# Editing a nanobody against a Dabb family protein

A methionine, the very first residue of the chain, marked one edge of this site on a Dabb family protein from Clostridia. Beside it lay strands and a helix bearing several glutamates. The binder was a nanobody (VHH).

Target sequence, possibly one domain of the protein: MVKHIILWKLKEEYNTDEVKNGIKEGLEGLMGNIPGLLEISVQTEKLESSTADVMLYSVFEDEAALRGYAVHPSHVEVANSKVRPFTESRYCMDFSE

Starting nanobody: EVQLVESGGGVVQPGGSLRLSCVASRIDVELVGMAWYRQTPGNQRDWLATINRNGRLYYADSVKGRFTVSRDNAKNTVYLQMNSLRPEDTALYYCRDLWYSYWGQGTLVTVSS

Predicted starting complex, target first:
């Protein structure tokens, strides 16, 4: 079982509830359509001590499912339309349990 | 160590209902994702439903509209309400935590006329 965690900082002009909700609904909407995706959640509410704006937490059956997700057309569409235009920086941590 | 114990399986006629329970120990169902699976002999476990760490619910197409996941944080328990049961739903049903990946022993559901 593999966890895929991303922290994003949004571009200042796009750090809005509308953009955050678009990321959340776009990515969470992939659930049930991506082979081996077991759980997905996007955290948009944060404490003022946070240095990032949005977090992805996702769980995959194995590394093969994570690799398949990375190239899956539905994920790529969401990433290109809802995420990449609005994000300034991205940090990713993948680990297994 | 985490322990998951399923219960509520049994024999039911087509169109009937059952509620399965998954009682967790040494993990808080409120803080982690939980999933339901089922397995028929000779096959892999099939994912049915997830309640994510934020309480959002997801279902496989094969059970959407018939099965409902819920949780009771005070009892540290996750439920699978199964309605409109069909013979094809006959399986061993498992819960799984999505943080450590512990499994329960399973509870048997038999749907037969």
């Amino acid at each position: 079982m593999v966890k895929h965690i991303i922290l994003w900082k949004l571009k200042e002009e796009y750090n809005t509830d509308e953009v955050k909700n678009g990321i959340k609904e776009g990515l969470e909407g992939l659930m049930g359509n991506i082979p081996g995706l077991l759980e997905i959640s996007v955290q948009t509410e944060k404490l003022e001590s946070s240095t990032a704006d949005v977090m992805l937490y996702s769980v995959f059956e194995d590394e093969a499912a994570l690799r398949g997700y990375a190239v899956h057309p539905s994920h790529v569409e969401v990433a290109n339309s809802k995420v990449r235009p609005f994000t300034e920086s991205r940090y990713c941590m993948d680990f297994s349990e | 160590e985490v322990q998951l114990v399923e219960s509520g399986g049994g024999v039911v006629q087509p169109g009937g209902s059952l509620r399965l329970s998954c009682v967790a120990s040494r993990i808080d169902v409120e803080l982690v994702g939980m999933a339901w699976y089922r397995q028929t002999p000779g096959n892999q476990r099939d994912w049915l439903a997830t309640i994510n760490r934020n309480g959002r619910l997801y279902y496989a197409d094969s059970v959407k509209g018939r099965f409902t996941v819920s949780r009771d944080n005070a009892k540290n328990t996750v439920y699978l309400q199964m309605n409109s049961l069909r013979p094809e739903d006959t399986a061993l049903y498992y819960c799984r935590d999505l943080w450590y990946s512990y499994w329960g022993q399973g509870t048997l559901v038999t749907v037969s006329s």

All structures and binding outcomes here were computer predictions, not measurements. Numbering runs sequentially along each chain rather than following an antibody scheme. Each step edited the working design, the best so far, and was compared with it.

## 1. S101→T

In the binder's CDR3, S101 rested against target M1. The complex bearing S101→T was predicted to be much looser than the starting one. No reliable pose emerged, suggesting that this spot had little room for threonine's extra methyl group.

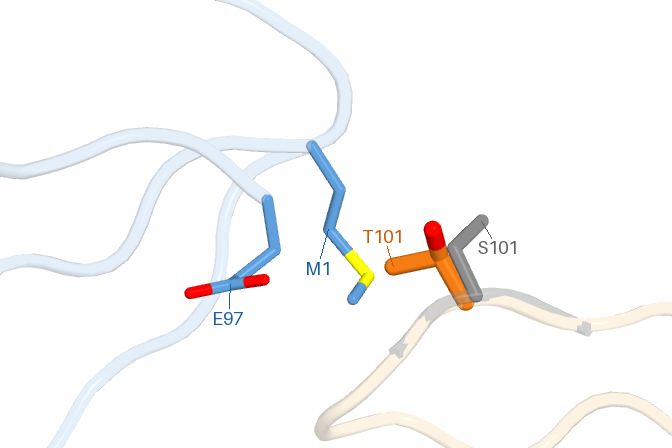
S101→T overlaid on the earlier pose near target M1 and E97, with the old side chain gray, the new one orange and target residues blue. These views use one predicted model apiece and draw its polar contacts as dashes; the discussion ignores those that don't recur across predictions.

## 2. R56→K/Y58→I/L98→N

In CDR2, R56 formed salt bridges with target E25 and E28, and Y58 touched target M31. In CDR3, L98 lay against target M1, L38 and E39. For this triple mutant, predicted binding was greatly diminished. The model could not place it with confidence. Lost hydrophobic packing was a plausible cause, but no single edit could be blamed.

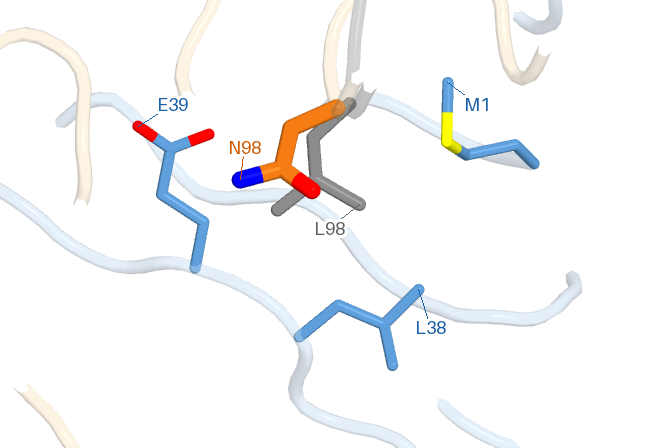
L98→N overlaid on the earlier pose, with target M1, L38 and E39.

## 3. T50→Q/N52→Q/R53→S

These CDR2 residues all met target E39. T50, N52 and R53 also hydrogen-bonded to target L38, I40 and E39 respectively, each through a backbone group, and R53 touched target Y57. The three edits gave a far worse predicted binder, with no dependable pose. Backbone hydrogen bonds demand close spacing, which changing three side-chain lengths may have upset.

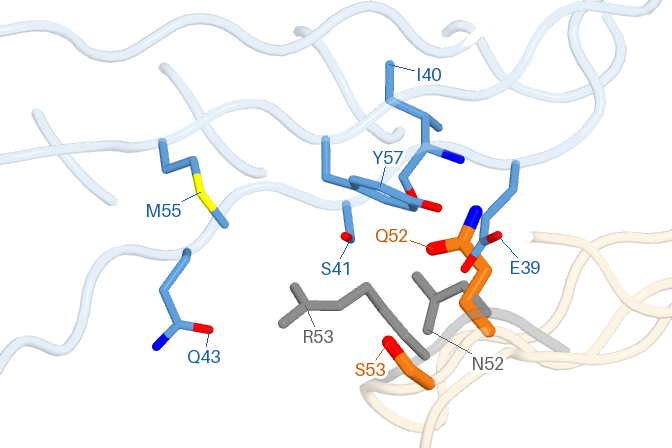
R53→S and N52→Q overlaid on the earlier pose, with target E39, I40, S41 and Y57.

## 4. S101→G

This edit removed the serine side chain that leaned on target M1. The complex was predicted to be much tighter, and S101→G entered the working design. Glycine only grazed M1, but binder R96 now packed against it, and binder Y58 gained a hydrogen bond to target E28. Binder T50 lost its packing on target E39. Together with the threonine result, this suggested that the loop settled better with less bulk or more backbone freedom here.

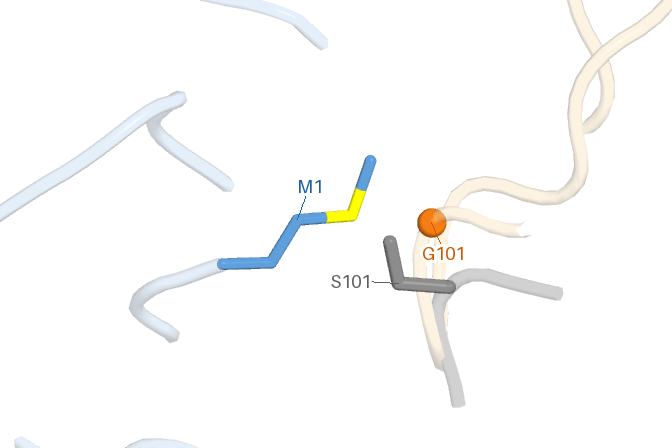
S101→G beside target M1.

## 5. N54→Y

N54 in CDR2 only brushed target S41 and Q43. With tyrosine there, predicted binding was diminished. The ring packed against both residues and hydrogen-bonded to Q43, but binder Y58 lost its hold on target E28. A local gain seemed to have been paid for elsewhere.

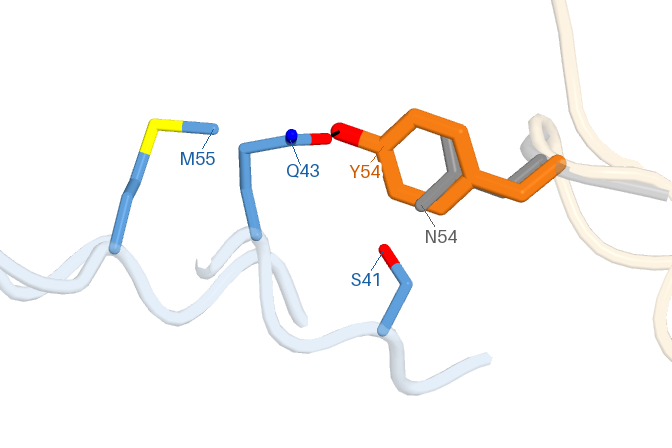
N54→Y with target S41, Q43 and M55.

## 6. Y100→S

Y100 in CDR3 lay against target E97. Serine made a worse predicted binder. It scarcely reached target E97 or M1, while binder R96 left M1 and binder Y58 left target E28. The large ring had probably helped seat the loop.

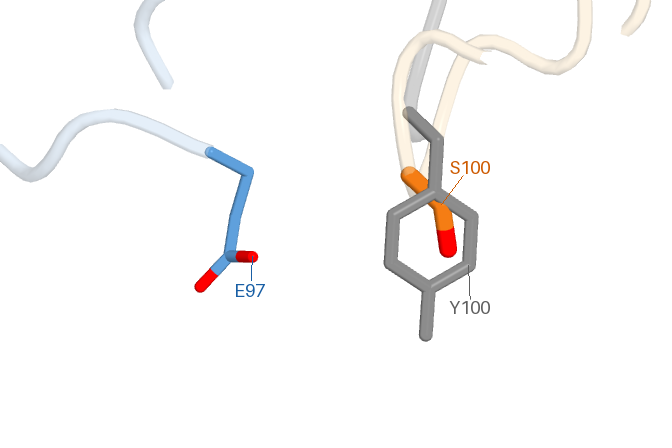
Y100→S beside target E97.

## 7. L98→I

Binder L98 now packed against target L38 and E39. The complex bearing its isomer, isoleucine, was predicted to be far looser. No trustworthy pose was found. Isoleucine branches right next to the backbone, so shape probably mattered as well as hydrophobicity.

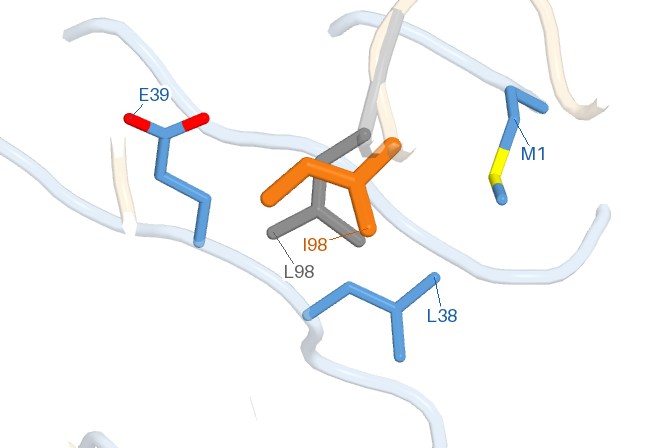
L98→I with target M1, L38 and E39.

## 8. R96→I

R96 in CDR3 touched target M1 and formed a salt bridge with target E61. In the isoleucine mutant, predicted binding was diminished. The M1 contact survived, but the salt bridge went, as did binder Y58's contacts with target E28. Binder Y37 picked up a hydrogen bond to E61, apparently a poor substitute for a positive charge.

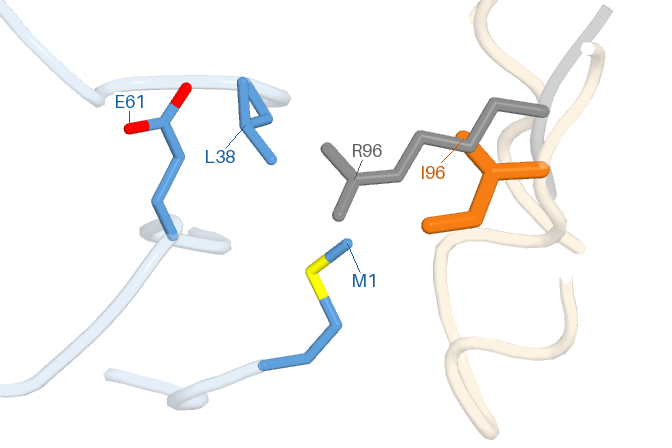
R96→I with target M1, L38 and E61.

## 9. L31→F/N54→L/R56→K

L31 in CDR1 had no lasting target contact, and N54 skimmed target S41 and Q43. R56 paired with target E25 and E28 but also sat near the like charge of target K24. The trio made a better predicted binder, and all three edits were carried forward.

F31 still made no steady contact. L54 packed against S41, and K56 kept only the E28 salt bridge, without the close approach to K24. Binder R53 gained a hydrogen bond to S41, while binder T50 and Y58 lost theirs to target L38 and E28. Better packing or reduced repulsion may have helped, but the contributions could not be separated.

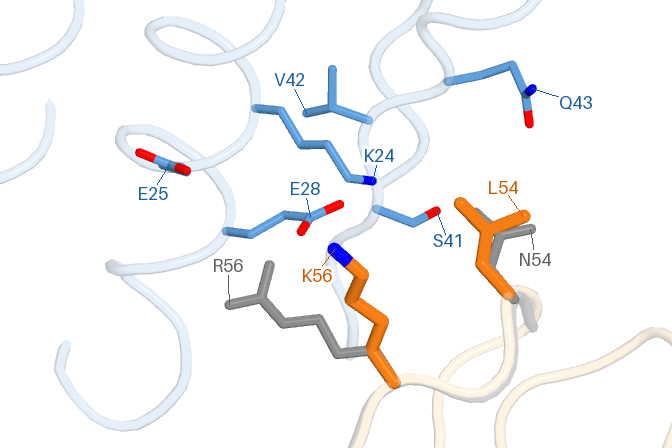
R56→K and N54→L with target K24, E25, E28, S41 and Q43.

## 10. L98→I

In the updated working design, L98 still rested on target L38 and E39. The complex with isoleucine was again predicted to be much looser. I98 kept E39 but lost L38. Although new hydrogen bonds formed, binder N52 lost its bond to target I40, and binder R53 lost those to target E39 and S41. The early branch seemed to disturb CDR2's fit as well.

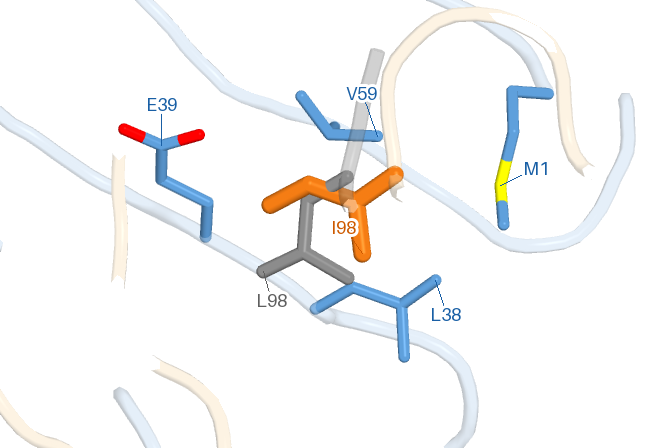
L98→I with target M1, L38, E39 and V59.

## 11. R53→T

Binder R53 made a backbone hydrogen bond to target E39, bonded to target S41 and packed against target Y57. For the threonine mutant, predicted binding was sharply diminished. T53 retained all three interactions, so the contacts did not explain the loss.

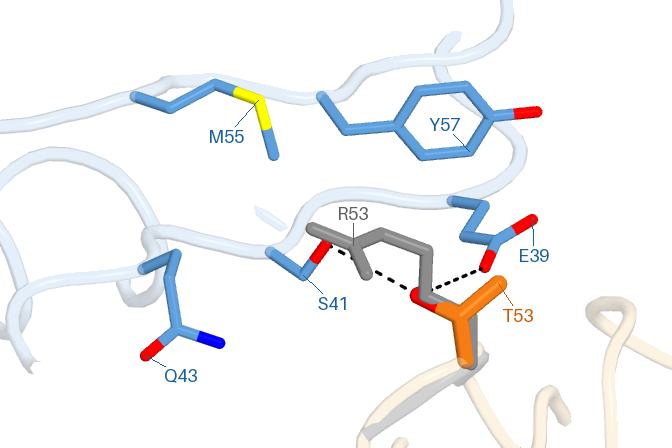
R53→T with target E39, S41 and Y57.

## 12. L98→M

Methionine replaced the binder leucine lying against target L38 and E39. The prediction was essentially no change in binding, and leucine stayed. M98 kept both contacts and also reached target M1. Like leucine, it is hydrophobic and unbranched beside the backbone, which probably explained why it fitted where isoleucine had not.

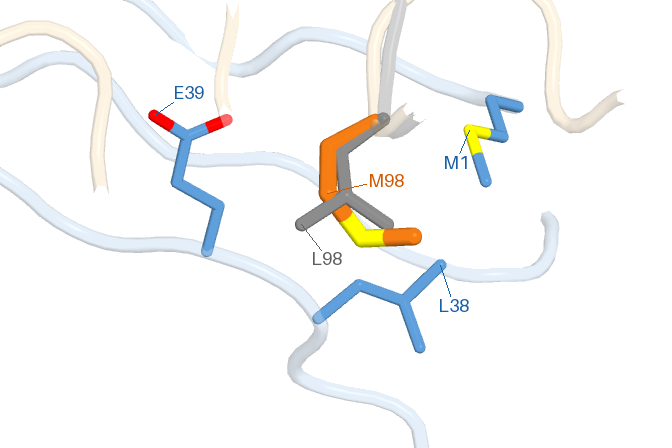
L98→M with target M1, L38 and E39.

## 13. Y58→K

Binder Y58 lay against target M31. The complex bearing lysine was predicted to be far looser. K58 still touched M31 but formed no salt bridge with nearby target E28. A flexible, charged chain was probably a poor replacement for a flat ring on this hydrophobic patch.

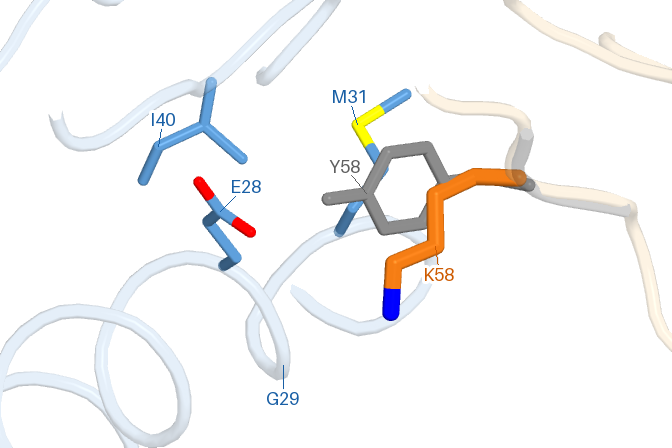
Y58→K with target E28, M31 and I40.

## 14. L54→R

Binder L54 packed against target S41. In the arginine mutant, predicted binding was diminished. R54 traded that packing for a hydrogen bond to target Q43, and binder R53 lost its bond to S41. As with tyrosine, reaching Q43 brought no net benefit, perhaps because a large side chain displaced its neighbours.

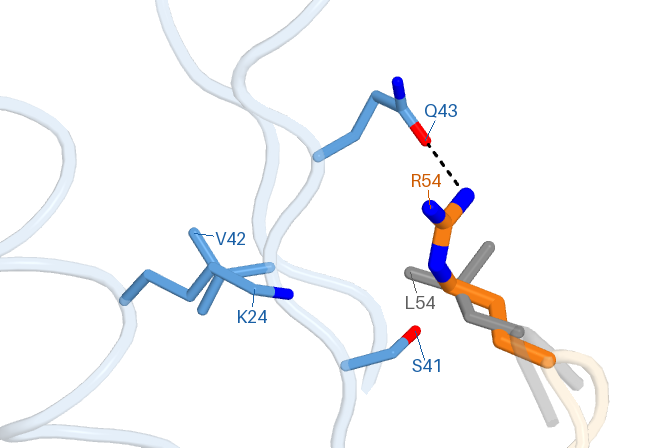
L54→R with target K24, S41 and Q43.

## 15. R53→M

Methionine replaced the binder arginine that engaged target E39, S41 and Y57. The result was a worse predicted binder, though the drop was smaller than with threonine. M53 kept the E39 backbone bond and Y57 packing, while the S41 bond passed to binder N52. Since threonine had kept that bond and fared worse, arginine's length and charge may have mattered more.

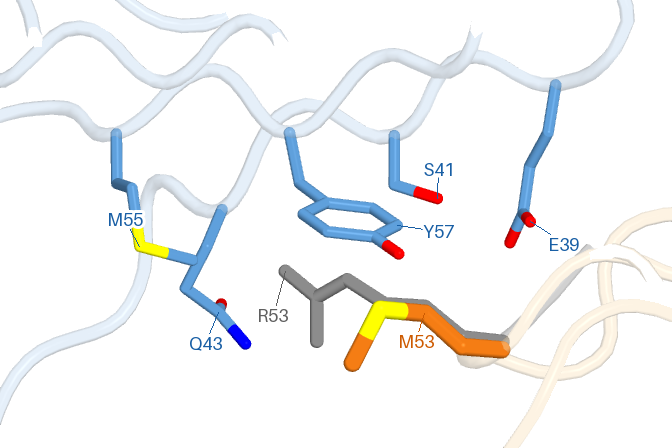
R53→M with target E39, S41 and Y57.

## 16. Y58→F

Binder Y58 touched target M31, and its hydroxyl no longer bonded to target E28. The complex bearing phenylalanine was predicted to be tighter, and the edit was kept. F58 packed against target E28, M31 and I40. Shedding the unused hydroxyl probably let the ring settle more fully into the patch.

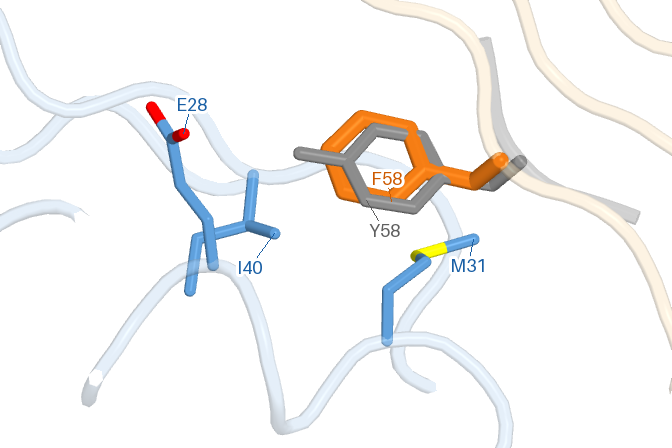
Y58→F with target E28, M31 and I40.

## What this target wants from a binder

The best design carried L31→F/N54→L/R56→K/Y58→F/S101→G. It was predicted to bind far better than the start, with a confidently modelled interface.

Final nanobody: EVQLVESGGGVVQPGGSLRLSCVASRIDVEFVGMAWYRQTPGNQRDWLATINRLGKLFYADSVKGRFTVSRDNAKNTVYLQMNSLRPEDTALYYCRDLWYGYWGQGTLVTVSS

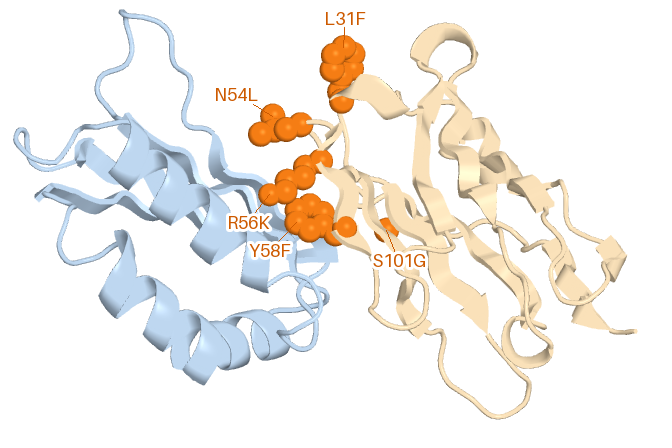
The final complex, with the target pale blue, the binder pale orange and the changed side chains as orange spheres.

In CDR2, the predictions favored arginine at 53, against target E39, S41 and Y57, and an aromatic ring at 58, preferably phenylalanine, over target M31 and I40. Leucine at 54 and lysine at 56 met target S41 and E28, though they had improved the design only as part of a group.

In CDR3, they favored arginine at 96 facing target E61, leucine or methionine at 98 against target L38 and E39, tyrosine over serine at 100, and glycine at 101 beside target M1. Three more binder residues supported the modelled interface without being tested alone: W47 on target M31 and G32, N52 on target E39 and I40, and W99 on target K3, Y57, F95 and E97.

The predictions disfavored side chains branched next to the backbone at binder positions 53, 96, 98 and 101, tyrosine or arginine at 54, and lysine at 58. A new hydrogen bond was no guarantee of tighter predicted binding when established contacts were lost along the way.